# Fitting a minibinder to the helices of a polyhydroxyalkanoate synthesis regulator

A phenylalanine juts from the first helix of the target, a polyhydroxyalkanoate synthesis regulator from Candidatus Marinimicrobia. It belongs to a long hydrophobic surface edged with charges, which an 86-residue minibinder meets with its first, third and fourth helices.

Target sequence: MSDIIKKIFLAGLGAATLTREKAEDIIEELVKKGELSREEKPGVLNDLLKEADKRKEEARNFISEEVKKVLKTLNIATKEDLDSLEKRLKNHIKQKHGADKK

Starting binder: PDEKVPSLAEKVAEKIEELEENGIDEEVIEEIDELIKEIFEIVKNNEIDEDILYFALFVATMLIKLLGPKSPEIVNLFKYLVKKVL

In silico complex, binder last:
């Protein structure tokens, strides 16, 4: 497992297990130790939660892409693969799909 | 059960790293198979958070990439999780 893959996995795992309550507890301990001012607490909490959400989304996107590669390698039919084959067959009749969505 | 799946997935990631550093070792592969079996039993028998299932899916995915589809347990877990989360 490359260092980048390991970092994405661990960051996503940490983010997936981080609750608002845990984040508040961590930040409150920093305030009690004098490492963070009480005035800074709401901004740091919001930034921490936003970063956690970003890391979780990045990990899930990465995992989804790797799963697709393995599905193709295993030659396992998926709904997406069947839909792709259906689109190729229907191109002669110019059938439209909402392919420009995310 | 939600706490056990992430812990087991982390152990598998450590074993993958061990294989990458030291090369293929049949004993390490057997340890991975046992961990995967545990994950699969937990996932089959319990309601597990979808976010947590992604990490089980990831380790199964990486093992197939690293080792190929040698282990029925890894392939079975991968197929099950794909249907459940994707």
């Amino acid at each position: 497992m490359s260092d980048i893959i390991k970092k994405i996995f661990l960051a996503g795992l940490g983010a997936a297990t981080l609750t608002r309550e845990k984040a508040e507890d961590i930040i409150e301990e920093l305030v009690k130790k004098g490492e963070l001012s009480r005035e800074e607490k709401p901004g740091v909490l919001n930034d921490l939660l936003k970063e956690a959400d970003k890391r979780k989304e990045e990990a899930r996107n990465f995992i989804s892409e790797e799963v697709k590669k393995v599905l193709k390698t295993l030659n396992i039919a998926t709904k997406e693969d069947l839909d792709s084959l259906e689109k190729r067959l229907k191109n002669h009749i110019k059938q439209k799909h909402g392919a420009d969505k995310k | 059960p939600d706490e056990k799946v992430p812990s087991l997935a982390e152990k598998v990631a450590e074993k993958i790293e061990e294989l990458e550093e030291n090369g293929i070792d049949e004993e390490v592969i057997e340890e991975i198979d046992e961990l995967i079996k545990e994950i699969f039993e937990i996932v089959k028998n319990n309601e597990i958070d979808e976010d947590i299932l992604y990490f089980a899916l990831f380790v199964a995915t990486m093992l197939i990439k690293l080792l190929g589809p040698k282990s029925p347990e890894i392939v079975n877990l991968f197929k099950y999780l794909v249907k459940k989360v994707l």

Every structure and outcome here comes from computation, and none from an assay. Substitutions are always in the binder, and each mutant is compared with the template, the best design so far.

## The third and fourth helices and their surroundings

Binder Ile16 touches target Met1, and binder Lys79 rests on target Ile76. Is a mutant with arginine in place of both worth pursuing?

No, it is predicted to bind worse. No reliable pose emerges, so neither substitution can be singled out.

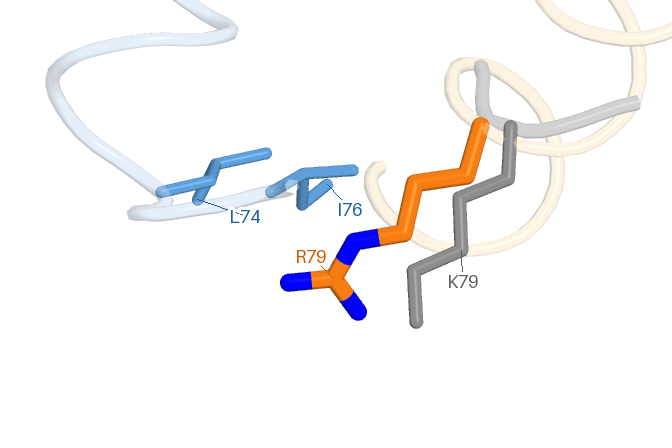
Arginine (orange) in place of Lys79 (gray), laid onto the template's pose beside target Leu74 and Ile76 (blue). The close-ups each come from a single predicted structure, whose polar contacts are dashed; the discussion ignores those that don't recur across predictions.

What is the expected outcome of phenylalanine in place of Tyr54, valine in place of Met62 and isoleucine in place of Leu86? The originals touch, respectively, target Arg60 and Ile63, Glu66, and Val67.

Probably diminished binding. The binder's placement is uncertain, though the lost hydroxyl or valine's poorer fit to a helix could contribute.

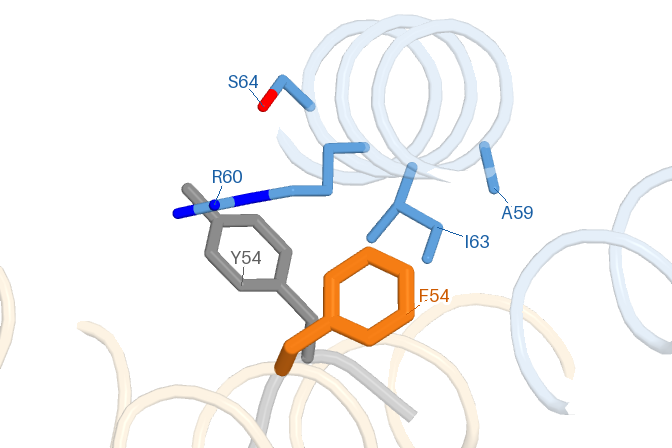
Phenylalanine in place of Tyr54, laid onto the template's pose near target Arg60 and Ile63.

Binder Phe58 nestles among target Met1, Ile5, Phe9, Phe62 and Ile63. Does leucine in place of Phe58, with proline in place of Met62 beside target Glu66, make a weaker or stronger partner?

Weaker, the prediction suggests, with no dependable pose. Proline lacks the backbone hydrogen a helix needs and may distort this one, while leucine fills less space.

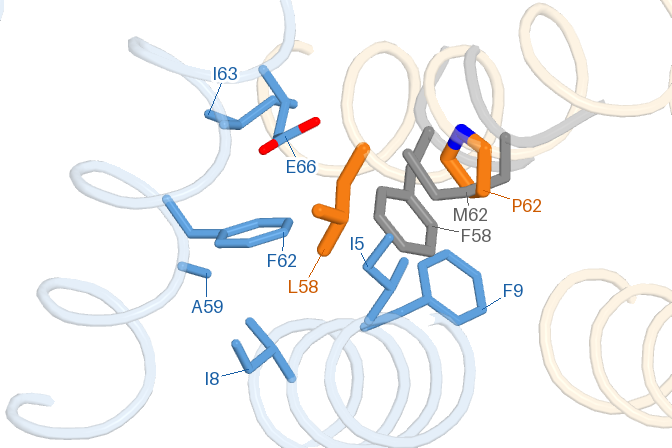
Leucine in place of Phe58 and proline in place of Met62, near target Phe9, Phe62, Ile63 and Glu66.

## Around the target's first helix

Binder Glu20 lies against target Met1 and hydrogen bonds to its backbone. With glutamine in place of Glu20, is predicted binding increased, decreased or unchanged?

Increased, and this mutant becomes the template. Glutamine keeps both interactions, while binder Glu17 now sits near the like charge of target Asp3. The contacts do not explain the gain, but shedding a negative charge may suit this acidic neighbourhood.

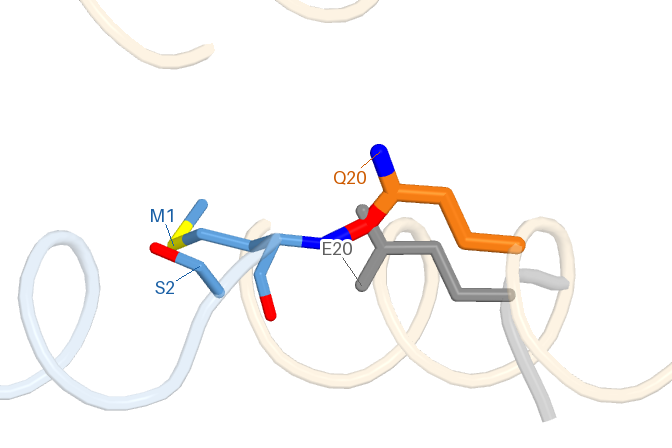
Glutamine in place of Glu20, beside target Met1 and Ser2.

Is lysine in place of Glu10, which leans on target Leu10, worth pursuing?

Not for binding, which is predicted to stay about the same. Lysine only grazes target Phe9 and Leu13, and binder Glu17 no longer sits close to target Asp3. The sign of the charge at position 10 seems to matter little.

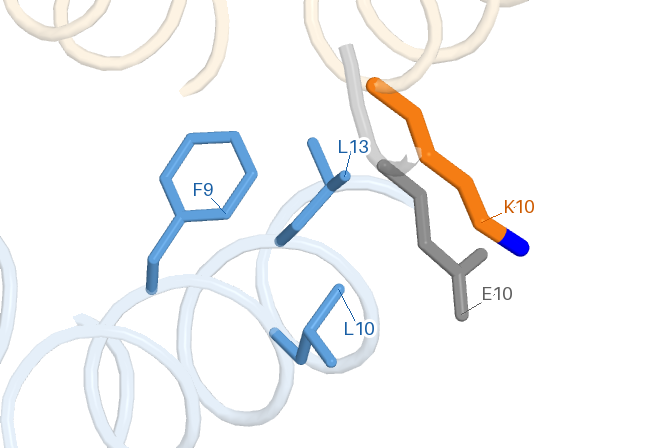
Lysine in place of Glu10, with target Phe9, Leu10 and Leu13.

What outcome is expected from glycine in place of Ala13, whose methyl group meets target Phe9?

Probably diminished binding. Glycine makes no lasting contact, and binder Glu10 leaves target Leu10, although binder Ile64 reaches target Leu74. On this template, the missing methyl may cost packing or helix stability.

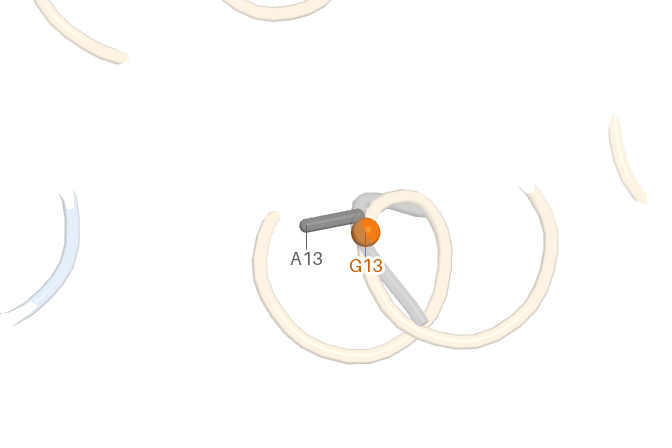
Glycine in place of Ala13, with the template laid onto the new pose and no target residue near enough to draw.

Binder Asp2 lies in a loop with no regular target contact. Does asparagine in place of Asp2 make a weaker or stronger partner?

Apparently neither, as modelled. Asparagine also stays free of the target, which probably explains the indifference.

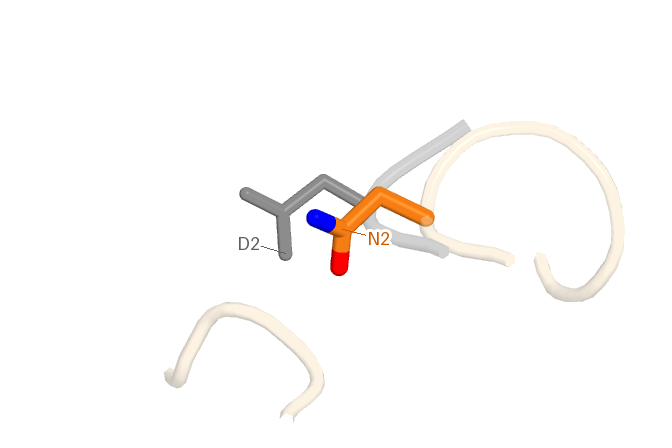
Asparagine in place of Asp2, with no target residue near enough to draw.

Binder Glu14 has no steady partner, whereas Glu17 packs and forms a salt bridge with target Lys6, close to target Asp3. Do leucine in place of Glu14 and phenylalanine in place of Glu17 raise predicted binding, lower it or leave it unchanged?

It is essentially unchanged, so the template stays. The ring lies along target Lys6, and binder Glu10 gains target Leu13. Packing and relief from repulsion may offset the lost salt bridge.

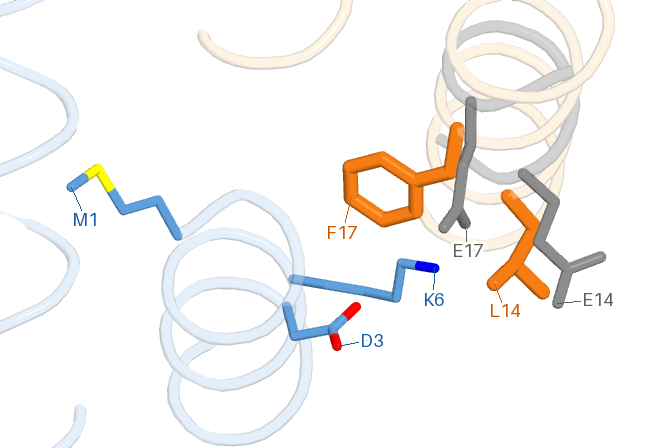
Phenylalanine in place of Glu17 and leucine in place of Glu14, with target Met1, Asp3 and Lys6.

Is a mutant with methionine in place of both Glu17 and Gln20, plus leucine in place of Val85, worth pursuing? The first two engage target Lys6 and Met1, respectively, and the valine has no lasting contact.

No, its computed binding is worse, and its pose is unresolved. Giving up both the salt bridge and a polar side chain beside target Met1 may be responsible.

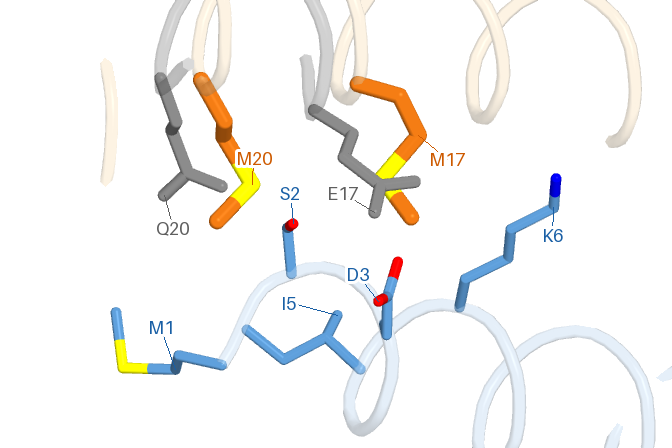
Methionine in place of Glu17 and Gln20, near target Met1, Asp3 and Lys6.

## The central hydrophobic surface and its edges

What should be expected from phenylalanine in place of Glu17, the partner of target Lys6, with methionine in place of Phe55? The old ring spans target Phe9, Gly12, Leu13, Ala16, Ala59 and Ile63.

Probably much improved binding, and both substitutions enter the template. Phe17 rests on target Lys6, and Met55 covers target Phe9, Gly12 and Leu13. Binder Asp51 gains target Ala16, while binder Glu10 shifts from target Leu10 to Leu13. Flexible methionine may fit between the target's helices better than a rigid ring. Phe17 brought no gain alongside Leu14, which points toward Met55 or the pairing, though neither is tested alone.

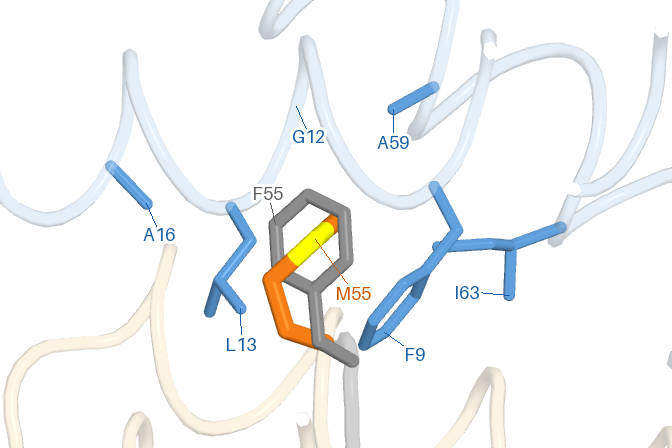
Methionine in place of Phe55, among target Phe9, Gly12, Leu13, Ala16, Ala59 and Ile63.

Do glutamine in place of Tyr54, histidine in place of Phe78 and valine in place of Leu86 make a weaker or stronger partner? The tyrosine touches target Arg60 and Ile63, the phenylalanine covers target Val67, Val70, Leu71 and Leu74, and the leucine meets target Val67.

Far weaker, by prediction. Gln54 keeps only target Arg60, His78 merely brushes its patch, and Val86 loses steady contact. Binder Phe58 also loses target Ile5, though Met55 gains target Ile63. Smaller or more polar side chains probably leave the hydrophobic surface poorly covered.

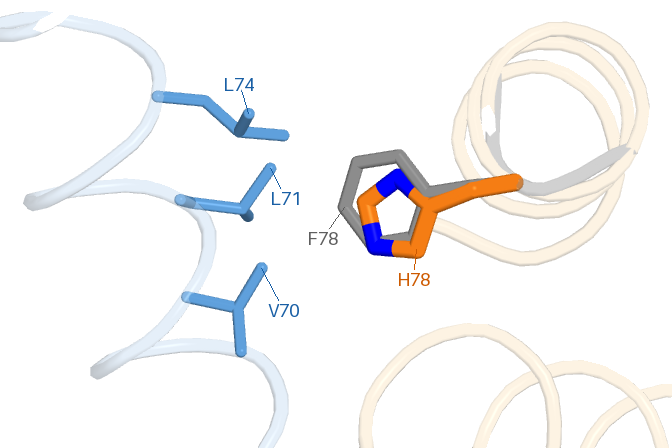
Histidine in place of Phe78 near target Val70, Leu71 and Leu74, with the template laid onto the new pose.

Binder Phe58 now contacts target Ile5, Phe9, Phe62 and Ile63. With only leucine in place of Phe58, is computed binding increased, decreased or unchanged?

Decreased. Leucine retains just target Phe9 and Ile63, and binder Thr61 loses target Val67. The ring's reach across the target's helices seems to matter beyond simple hydrophobicity.

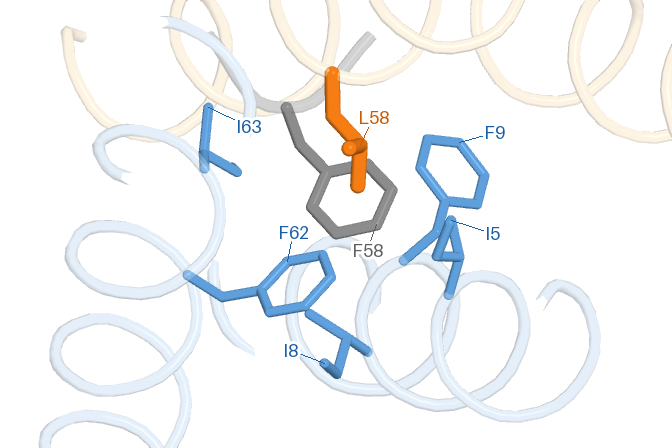
Leucine in place of Phe58, among target Ile5, Ile8, Phe9, Phe62 and Ile63.

Is it worth pursuing glutamine in place of Pro6, tryptophan in place of Asp51 and phenylalanine in place of Ile64? The proline touches target Leu13 and Thr17, and the isoleucine meets target Val70. The aspartate lies against target Ala16 and forms salt bridges with target Lys56 and Arg60.

No, predicted binding is far worse, and the binder has no trustworthy placement. Lost charge pairing and added bulk are both plausible causes.

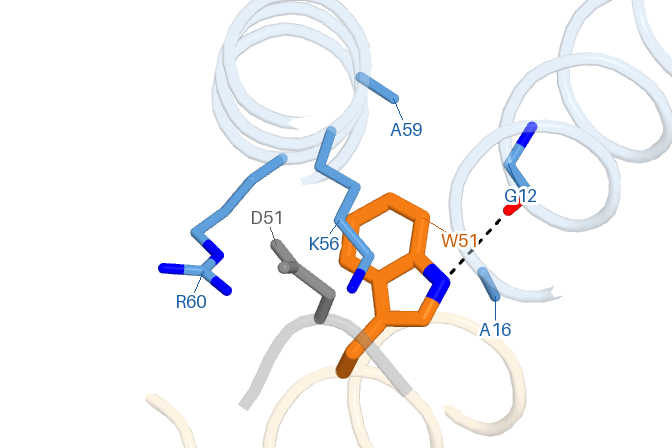
Tryptophan in place of Asp51, near target Ala16, Lys56 and Arg60.

## The loops and the third helix

Binder Asp2 still has no stable contact. What is the expected outcome of asparagine in place of Asp2 on this template?

Probably unchanged binding. Asparagine again finds no partner, as befits a position outside the interface.

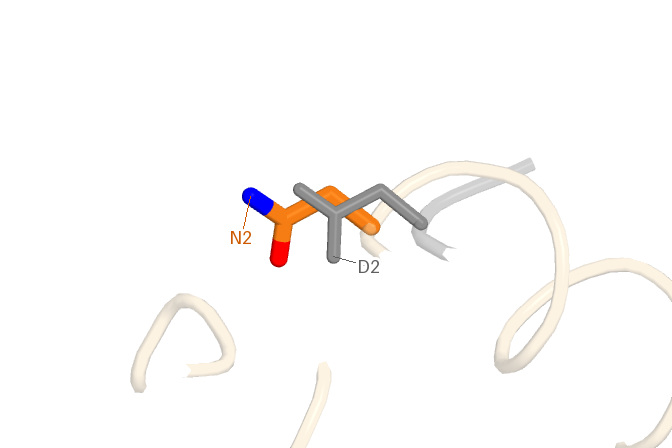
Asparagine in place of Asp2, with no target residue within drawing range.

Do methionine in place of Phe17, phenylalanine in place of Met55 and glycine in place of Pro69 give a weaker or stronger partner? On the target, the first position touches Lys6, the second Phe9, Gly12 and Leu13, and the third Leu74.

Much weaker, it appears from the modelling. Met17 keeps target Lys6 and Phe55 regains its wider contacts, but Gly69 loses target Leu74 and binder Asp51 loses target Ala16. This fits a preference for methionine at 55, although the lost ring at 17 or a looser loop could also contribute.

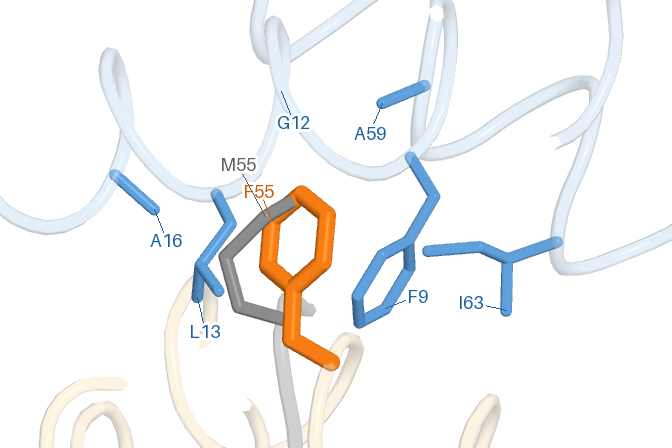
Phenylalanine in place of Met55, with target Phe9, Leu13, Ala16, Ala59 and Ile63.

Binder Glu10 touches target Leu13, Asp51 pairs with target Lys56 and Arg60, and Thr61 sits against target Glu66, Val67 and Val70. How does predicted binding respond to phenylalanine in place of Glu10, tyrosine in place of Asp51 and glutamate in place of Thr61?

It decreases greatly, leaving no credible pose. Tyrosine cannot keep the salt bridges, and the new glutamate may be repelled by target Glu66, but the effects cannot be separated.

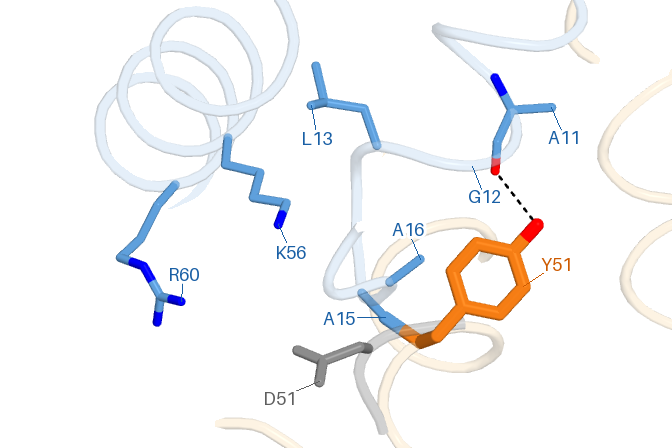
Tyrosine in place of Asp51, near target Ala16, Lys56 and Arg60.

Is asparagine in place of Asp2 worth pursuing together with leucine in place of Phe58? The aspartate has no regular partner, while the ring meets target Ile5, Phe9, Phe62 and Ile63.

No, this mutant is predicted to bind far worse. Asn2 remains free, Leu58 loses target Ile5, and binder Thr61 loses target Val67. Leucine is the likely cause, but the contacts do not explain why the drop exceeds that from leucine alone.

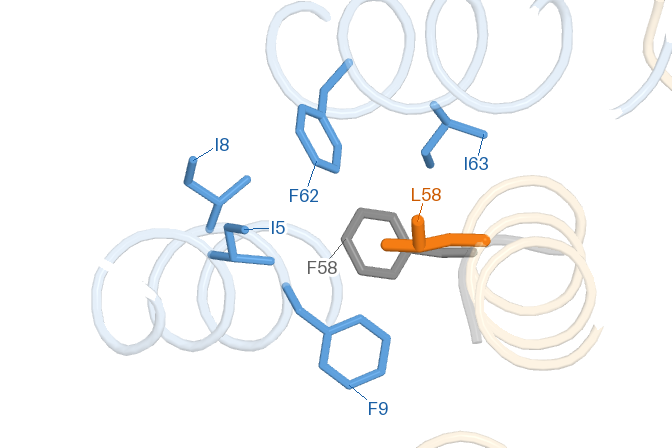
Leucine in place of Phe58, beside target Ile5, Phe9, Phe62 and Ile63.

## Around target Phe9 and Val70

What outcome is expected from lysine in place of Glu10, glycine in place of Ala13 and leucine in place of Ile64? The originals touch target Leu13, Phe9 and Val70, respectively.

Probably improved binding, and all three pass into the template. Lys10 and Leu64 keep the same partners, while Gly13 only skims target Phe9, so the contacts offer no clear explanation. On an earlier template, the lysine alone was neutral and the glycine harmful. Leucine's greater ease in a helix may help, or the changed surroundings may suit the other two better.

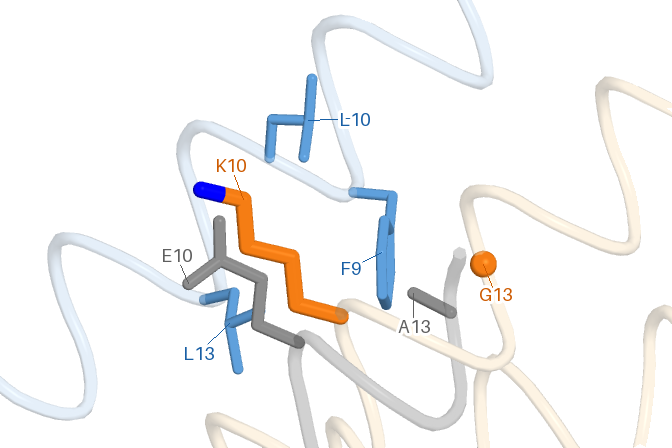
Lysine in place of Glu10 and glycine in place of Ala13, with target Phe9, Leu10 and Leu13.

Binder Phe58 now reaches target Ile8 as well as Ile5, Phe9, Phe62 and Ile63, while binder Glu14 remains unpartnered. Does leucine in place of both Glu14 and Phe58 make a weaker or stronger partner?

Weaker, according to the prediction. Leu14 finds no lasting contact, and Leu58 misses target Ile5 and Ile8. Binder Met62 picks up target Ile5, but binder Glu3, Met55 and Thr61 lose target Lys22, Ala59 and Ile63, respectively. Leucine again seems too small for the pocket.

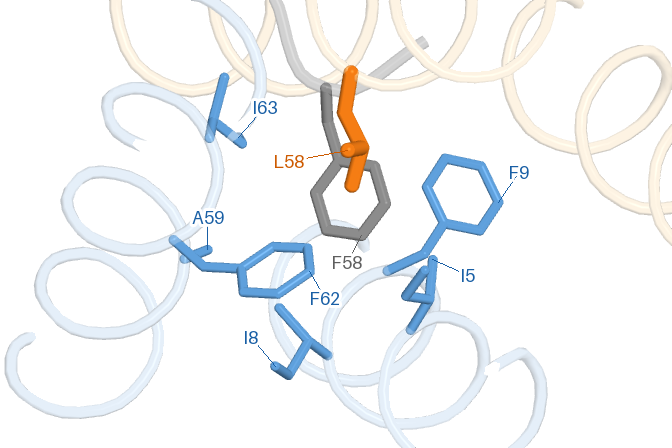
Leucine in place of Phe58, with target Ile5, Ile8, Phe9, Ala59, Phe62 and Ile63.

## The whole interface

The best design carries Lys10, Gly13, Phe17, Gln20, Met55 and Leu64. Its interface is confidently modelled, and it is predicted to bind far better than the starting binder.

Final binder: PDEKVPSLAKKVGEKIFELQENGIDEEVIEEIDELIKEIFEIVKNNEIDEDILYMALFVATMLLKLLGPKSPEIVNLFKYLVKKVL

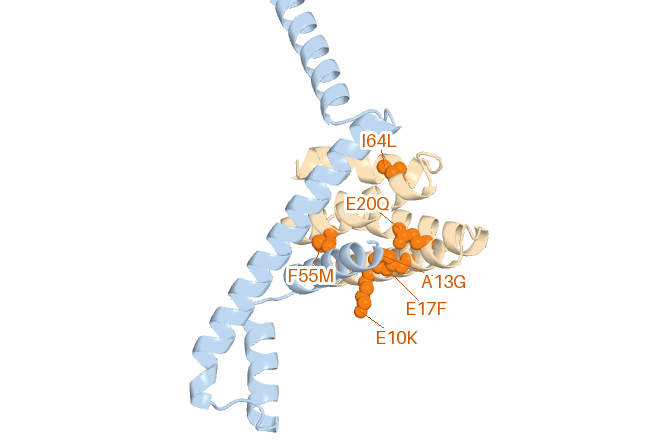
The final complex, with the target pale blue, the binder pale orange and the side chains that differ from the start as orange spheres.

The predictions favor a hydrophobic third helix on the binder, fitted closely around target Phe9 and Ile63. The clearest preference is for phenylalanine over leucine at binder position 58, where the ring spans both target helices. At 55, flexible methionine appears preferable, at least alongside binder Phe17, even though a ring there touches more of the target. Farther along, binder Thr61, Leu64, Pro69, Phe78 and Leu86 cover target Val67, Val70, Leu71 and Leu74, a strip that seems to want uncharged, mostly nonpolar partners.

At the edges, the favored design pairs binder Asp51 with target Lys56 and Arg60, and sets neutral Gln20 where the starting binder has an acid. It also forms salt bridges from binder Glu3, Glu50 and Lys65 to target Lys22, Arg60 and Glu66, respectively, though no mutant tests these. Binder positions 2 and 14 appear to offer little.

On the less certain evidence of combined substitutions, the predictions favor avoiding a bulky aromatic at binder position 51, an acid at 61, proline within the third helix, and smaller or more polar side chains at 54, 78 and 86.